# Interface mutations in a nanobody designed against a GIY-YIG domain-containing protein

The starting design was a nanobody whose CDR1 and CDR3 loops lay against a strand, an adjoining loop and a helix of its target, a GIY-YIG domain-containing protein. All structures and binding outcomes here were computed rather than measured.

Target sequence: MTINNQKSLNNELCKIKNKPPTWSLYIVQTRFGHWYTGITVDVARRIATHQAGKGAKNLKGKGPLMLIHQQQVGTKSDASKLEYAIKKLPRAKKEAYVAAFKEGVNTAEFVKS

Starting nanobody: QVQLVESGGGLVQAGDSLRLACAASGITNFILRMGWFRQAPGKEREYIARIEVSDDSAYYADSVKGRYTISRDNAKNTAYLQMNSLKPEDTANYYCAASQWLDDRFRESEINYWGQGTQVTVSS

Here is the predicted structure of the unmutated complex.
């Protein structure tokens, strides 16, 4: 391992420590119309994983998939809380949440019980 | 929902350039690709170009390669089609298209949203 390789690795670690990743929430629809909710730091990469069949087991064989929704959330904790709240919603309320987000309406009320 | 509005069409002479714009209104956070199709009189609608929203990668049909450039302004949710060295054969109604498919499908039957079209007429 050369000094240049060690220096490059240290630079990557500094970037990770200095700027925590922003987590996003997304919703995809299967060919059967079912909605799947997930979170990730990189929606494009996560989409590629699903298309390659390496994503969630209950999405395997259910392509083609459509992206229904994505939004930046913030910390992993905040994204996980939102994911849990959205997953509990009945389908009609999930649809209402997405519609409200698209209209720029405050969506906090939709995910409080 | 998403609405696509084309602009920039018109009547030009052979050899001229035109820039078409497609503004996407509404919240577009599920649109993964934007692109352009055209339909010449008496012909089927044909694919021209597409751009990936995630990284601005651009792809072109062979019929326009080298003469057309697709680009995007993410802040304005607008895709552009720069058309250079226009020929009478480029006369068509030009349609903006958008896709929310996770794979790379962009065939006419797979388009999720269409604009109303803008006419380009190239006279000799």
């Amino acid at each position: 391992m050369t000094i240049n390789n060690q220096k490059s690795l240290n630079n990557e670690l500094c970037k990770i420590k200095n700027k925590p990743p922003t987590w996003s929430l997304y919703i995809v629809q299967t060919r059967f119309g079912h909605w799947y909710t997930g979170i990730t730091v990189d929606v494009a990469r996560r989409i590629a994983t699903h298309q390659a069949g390496k994503g969630a087991k209950n999405l395997k064989g259910k392509g083609p998939l459509m992206l229904i929704h994505q939004q930046q959330v913030g910390t992993k904790s905040d994204a996980s809380k939102l994911e849990y709240a959205i997953k509990k919603l009945p389908r009609a309320k999930k649809e209402a949440y997405v519609a409200a987000f698209k209209e720029g309406v405050n969506t906090a009320e939709f995910v409080k019980s | 929902q998403v609405q696509l509005v084309e602009s920039g069409g018109g009547l030009v002479q052979a050899g001229d350039s035109l820039r078409l714009a497609c503004a996407a209104s509404g919240i577009t956070n599920f649109i993964l690709r934007m692109g352009w199709f055209r339909q010449a009189p008496g012909k089927e609608r044909e694919y021209i170009a597409r751009i990936e929203v995630s990284d601005d990668s651009a792809y072109y049909a062979d019929s326009v390669k080298g003469r057309y450039t697709i680009s995007r302004d993410n802040a304005k949710n607008t895709a552009y089609l720069q058309m250079n060295s226009l020929k009478p054969e480029d006369t068509a109604n030009y349609y903006c298209a958008a896709s929310q498919w996770l794979d790379d499908r962009f065939r006419e039957s797979e388009i999720n949203y269409w604009g109303q079209g803008t006419q380009v007429t190239v006279s000799s």

Numbering runs sequentially along each chain, with no antibody scheme, and residues belong to the nanobody unless marked as the target's. In CDR3, Gln100 and Leu102 made backbone hydrogen bonds with target Leu67 and Leu65, respectively. Trp101 covered target Pro64 through Met66, and Leu102 also reached target helix residues Ile47 and Gln51. In CDR1, Ile27 rested on target Phe101 and Lys102, Asn29 hydrogen-bonded to target Gln70, and Phe30 and Leu32 both met target Leu67.

## Variant 1

With Leu32 to Lys and Asp103 to Trp, the variant was predicted to bind far less strongly than the starting design, which remained the working design. No reliable complex emerged. Leu32 had contacted target Ile47 and Leu67, a nonpolar patch probably ill suited to lysine's charge, while tryptophan added bulk where Asp103 had only grazed the target.

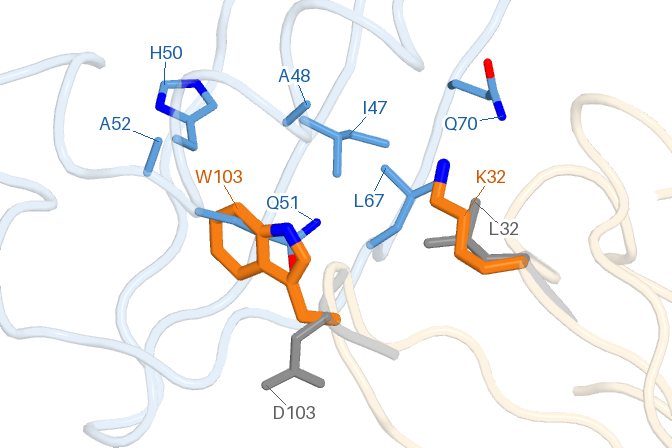
Leu32 to Lys and Asp103 to Trp, overlaid on the earlier pose near target Ile47, Gln51 and Leu67, with old side chains gray, new ones orange and target residues blue. Only one of the repeated predictions is pictured each time, with dashes for its possible hydrogen bonds; the text follows the consensus of the predictions, so the two can differ.

## Variant 2

The variant carrying Leu32 to Tyr and Gln100 to Ile was expected to bind far less avidly than the working design. It could not be placed with confidence. Tyrosine may have crowded target Ile47 and Leu67, and isoleucine cannot reproduce the side-chain hydrogen bond from Gln100 to the backbone of target Leu67.

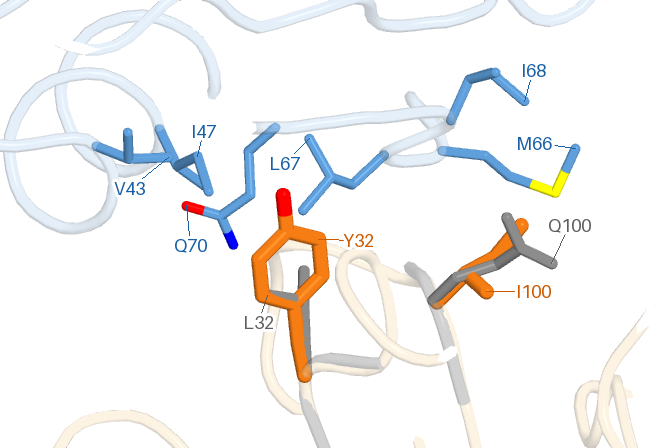
Leu32 to Tyr and Gln100 to Ile, overlaid on the earlier pose near target Ile47, Met66 and Leu67.

## Variant 3

After Leu32 to Val and Ser54 to Leu, predicted affinity was essentially unchanged, and neither mutation was kept. The shorter valine retained target Leu67 but lost target Ile47, while Leu54 in CDR2 settled against target Ala44, which serine had only brushed. These changes in nonpolar contact may have offset each other.

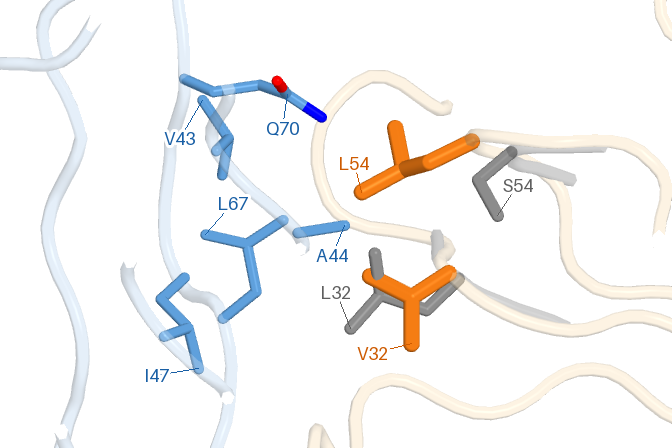
Leu32 to Val and Ser54 to Leu beside target Ala44, Ile47 and Leu67.

## Variant 4

Phe30 to Asp with Trp101 to Phe gave a large loss in computed affinity. The binding orientation became uncertain. Aspartate put a charge where Phe30 had met target Leu67, Ile68 and Lys102, and a smaller ring at 101 would probably cover less of target Pro64 through Met66.

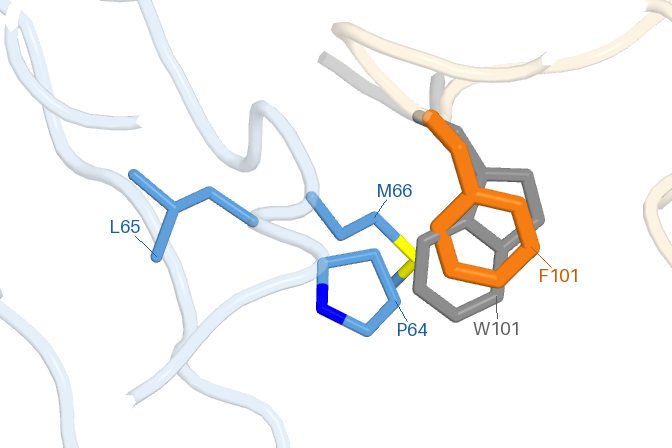
Trp101 to Phe beside target Pro64, Leu65 and Met66.

## Variant 5

For Ile27 to Trp and Ser54 to Glu, the modelled outcome against the working design was a large loss. No dependable pose was found. Tryptophan may have been too bulky beside target Phe101 and Lys102, or glutamate too polar beside target Ala44.

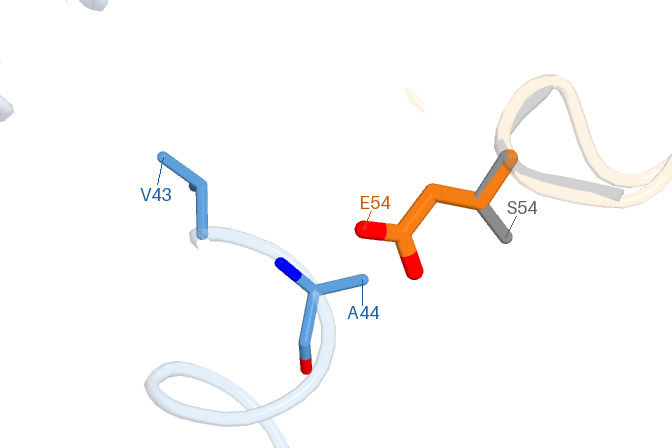
Ser54 to Glu, overlaid on the earlier pose near target Val43 and Ala44.

## Variant 6

With Ile27 to Ser and Leu102 to Val, the variant was predicted to bind much less strongly. Its placement was unresolved. Both mutations trimmed nonpolar side chains, plausibly weakening the contact of position 27 with target Phe101 and the reach of position 102 toward target Val28 and Ile47.

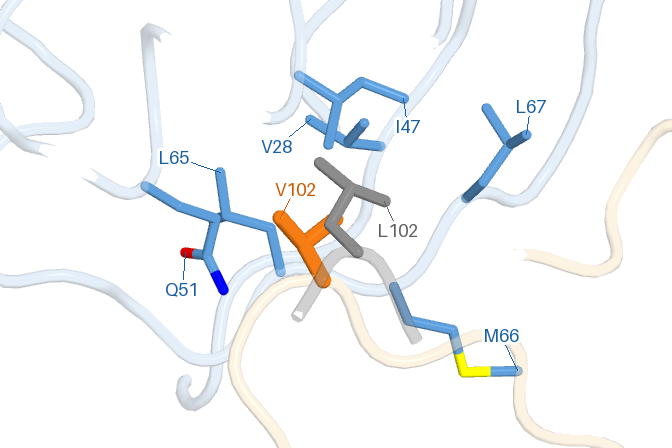
Leu102 to Val among target Val28, Ile47, Gln51 and Leu65.

## Variant 7

The Ile111 to Val and Asn112 to Ser variant was expected to bind far less avidly. It yielded no trustworthy complex, although Ile111 had made no stable target contact and Asn112 had only skimmed target Met66. The contacts did not explain this result.

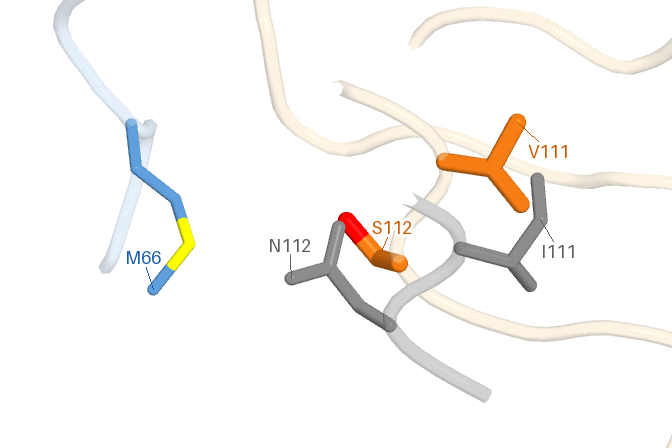
Ile111 to Val and Asn112 to Ser near target Met66.

## Variant 8

After Phe30 to Leu and Glu110 to His, predicted affinity improved greatly, and this variant became the working design. Leu30 kept target Leu67 and Ile68 while exchanging target Lys102 for His69. His110 lay against target Pro64, whereas glutamate had made no lasting contact. Elsewhere, Leu32 gained target Ala44 and Asp103 gained target Pro64, although Asn29 and Leu102 each gave up a hydrogen bond. Flexible leucine may have fitted the strand better, and a histidine ring can stack on proline, but their contributions were not separated.

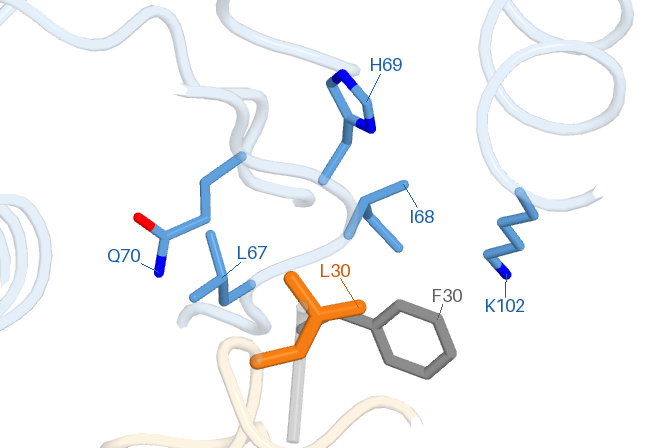
Phe30 to Leu beside target Leu67, Ile68, His69 and Lys102.

## Variant 9

Asn29 to Ser with Asn112 to Met produced a large loss in computed affinity relative to the new working design. Ser29 preserved the backbone hydrogen bond to target Gln70, and Met112 made fuller contact with target Met66 than asparagine had. Nothing in these contacts accounted for the loss.

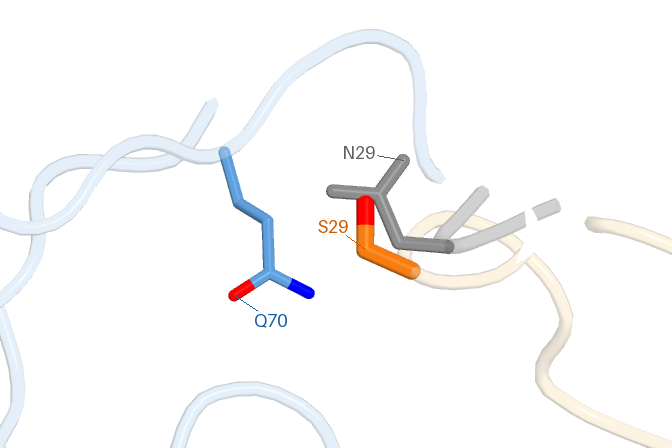
Asn29 to Ser beside target Gln70.

## Variant 10

For Leu30 to Thr and Asp103 to Leu, the modelled outcome was a large loss. The smaller, more polar Thr30 held target Leu67 but lost target Ile68 and His69. Leu103 still touched target Pro64, but His110 no longer did, and Leu102 lost its backbone pairing with target Leu65. A looser grip along the strand and loop was a plausible cause.

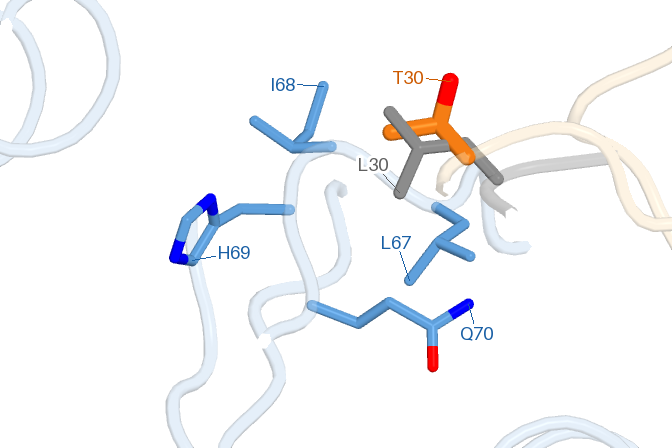
Leu30 to Thr beside target Leu67, Ile68 and His69.

## Variant 11

With Asn29 to Asp and Leu102 to Val, the variant was predicted to bind far less strongly. Both positions kept their backbone hydrogen bonds, but Asp29 no longer nestled against target Gln70. Val102 traded target Ala48 for Leu65, and Leu32 lost target Ala44, suggesting poorer coverage of the helix.

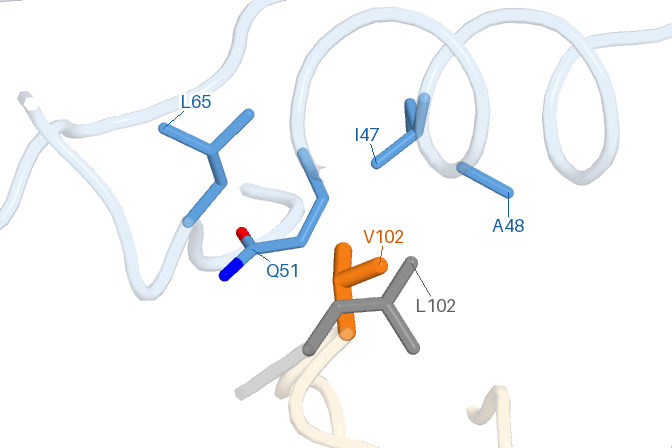
Leu102 to Val among target Ile47, Ala48, Gln51 and Leu65.

## Variant 12

The Leu30 to Ile and Asp103 to Leu variant was expected to bind much less avidly. No convincing pose was obtained. Isoleucine, like threonine, branches near the backbone and may have fitted poorly against target Leu67 through His69. However, Leu103 was shared with variant 10 and could equally have been responsible.

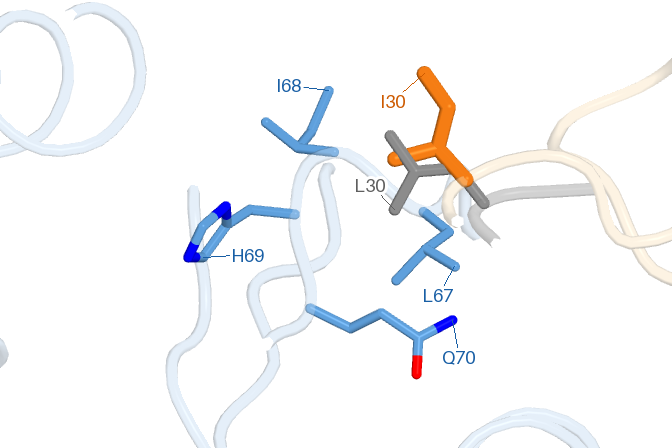
Leu30 to Ile beside target Leu67, Ile68 and His69.

## Variant 13

After Leu102 to Phe and Asn112 to Leu, predicted affinity was sharply reduced. Phe102 retained target Ala48 and Gln51 but lost target Ile47, perhaps because the rigid ring could not settle as leucine had. Position 112 stayed in marginal contact with target Met66.

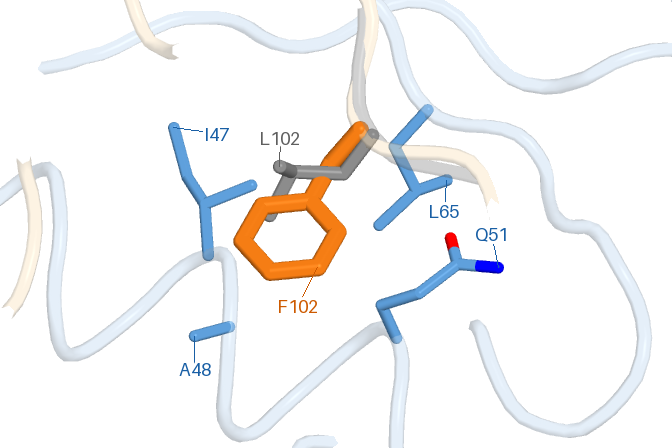
Leu102 to Phe among target Ile47, Ala48, Gln51 and Leu65.

## Variant 14

Asn29 to Ser with Arg33 to Gln gave a gain in computed affinity, and both mutations entered the working design. Ser29 maintained the contacts with target Gln70, while neither residue at 33 steadily touched the target. The Leu102 backbone regained its hydrogen bond to target Gln51, as Ile27 lost target Lys102 and Asp103 lost target Pro64. Variant 9 also had Ser29 and that restored bond, so the contrast suggested that Gln33 helped indirectly, that Met112 had been harmful, or both.

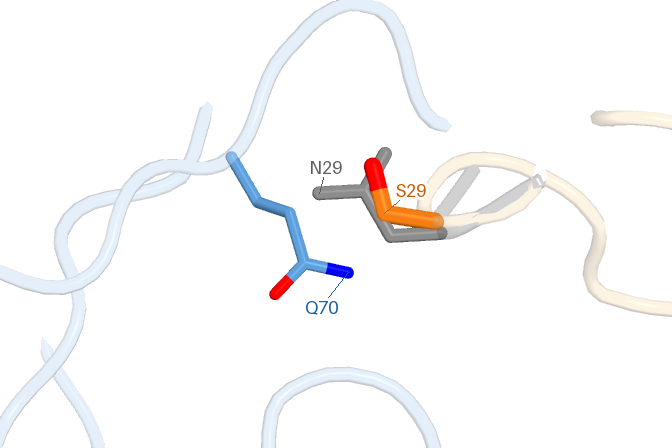
Asn29 to Ser next to target Gln70.

## Variant 15

For Leu30 to Arg and Gln100 to Val, the modelled outcome against the updated working design was a large loss. The nanobody could not be positioned reliably. Arginine brought charge to a site beside target Leu67 and Ile68, and valine removed the amide that had bonded to the backbone of target Leu67; either could have been costly.

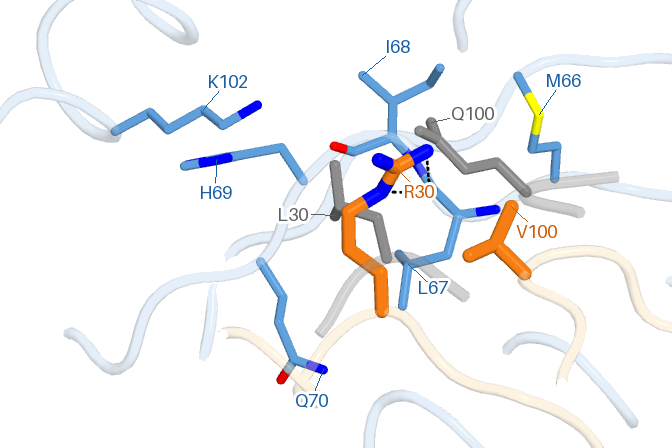
Leu30 to Arg and Gln100 to Val along target Met66 through Gln70.

## Variant 16

With Leu30 to Tyr and Leu102 to Tyr, the variant was predicted to bind far less strongly. Both tyrosines preserved the leucines' contacts, and Tyr30 added a hydrogen bond to the backbone of target Gln70. The contacts left the loss unexplained, although the larger rings may have strained the fit.

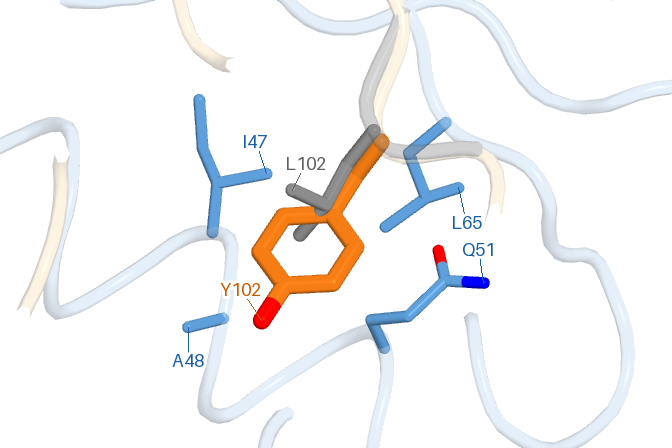
Leu102 to Tyr among target Ile47, Ala48, Gln51 and Leu65.

## Variant 17

The Ser29 to Thr and Leu102 to Tyr variant was expected to bind much less avidly. Thr29 kept its backbone hydrogen bond to target Gln70 but ceased to rest against it. Tyr102 again matched leucine's contacts, yet its recurrence in a weakened variant suggested that it suited the site poorly.

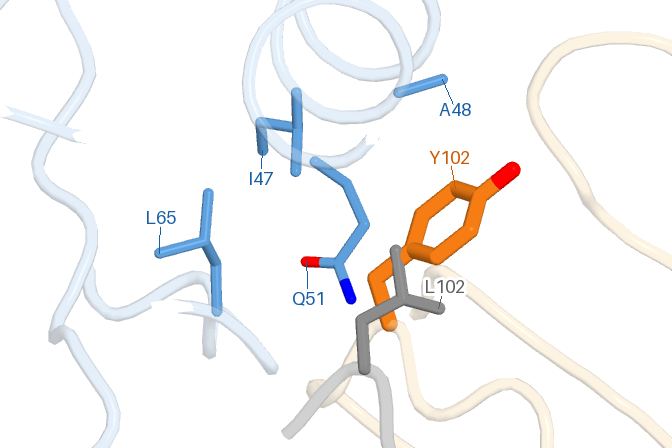
Leu102 to Tyr beside target Ile47, Ala48, Gln51 and Leu65.

## Variant 18

After Leu30 to Tyr and Leu32 to Ile, predicted affinity was greatly reduced. Tyr30 reached target Lys102 and hydrogen-bonded to target His69 and Gln70, while Ile32 lost target Ile47. Variant 3 had lost that contact without a net penalty, which tentatively pointed to tyrosine as the liability.

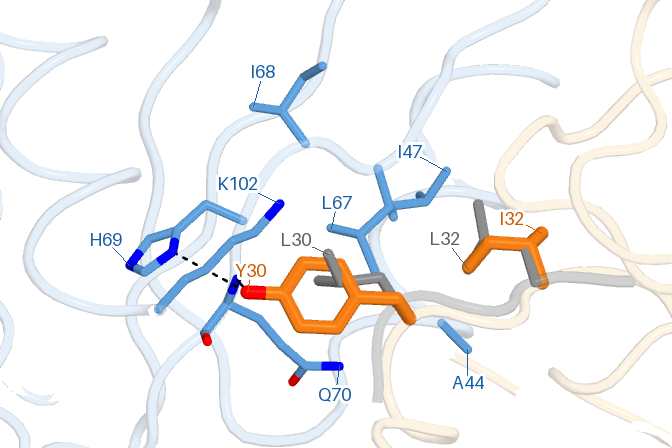
Leu30 to Tyr and Leu32 to Ile near target Ile47, Leu67, His69 and Gln70.

## The final design and the target's preferences

Variant 14 was the best overall, combining Asn29 to Ser, Phe30 to Leu, Arg33 to Gln and Glu110 to His. It was predicted to bind far more strongly than the starting design, through a confidently modelled interface.

Final nanobody: QVQLVESGGGLVQAGDSLRLACAASGITSLILQMGWFRQAPGKEREYIARIEVSDDSAYYADSVKGRYTISRDNAKNTAYLQMNSLKPEDTANYYCAASQWLDDRFRESHINYWGQGTQVTVSS

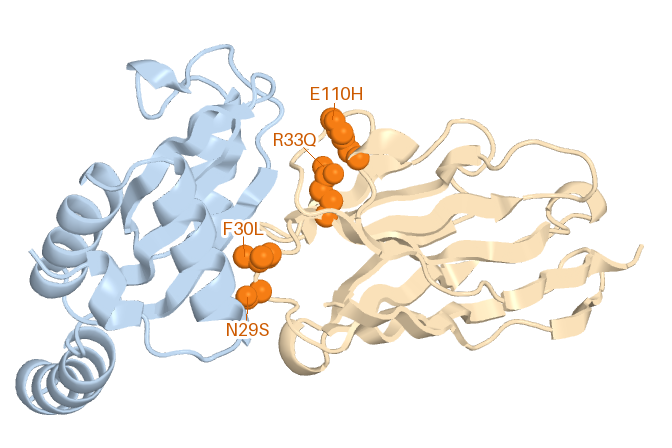
The final complex, with the target pale blue, the nanobody pale orange and side chains that differ from the start as orange spheres.

Because mutations came in pairs, preferences at single positions remained inferences. The predictions favored a CDR3 that paired its backbone with target Leu65 and Leu67, with a hydrogen-bonding glutamine at 100, a broad tryptophan ring at 101, leucine at 102 against the target helix and histidine at 110 on target Pro64. In CDR1, they favored leucines at 30 and 32 around target Leu67, and a small serine at 29 beside target Gln70 when accompanied by Gln33. Ser54 sufficed against target Ala44.

The predictions disfavored variants with charged residues at 30 or 32, with beta-branched or aromatic replacements for leucine at 30 or 102, or with nonpolar replacements for Gln100 or Asp103. Every variant that altered Asn112 also fared poorly. Overall, they favored leucine-sized nonpolar side chains around an intact backbone pairing, and extra hydrogen bonds were no guarantee of higher predicted affinity.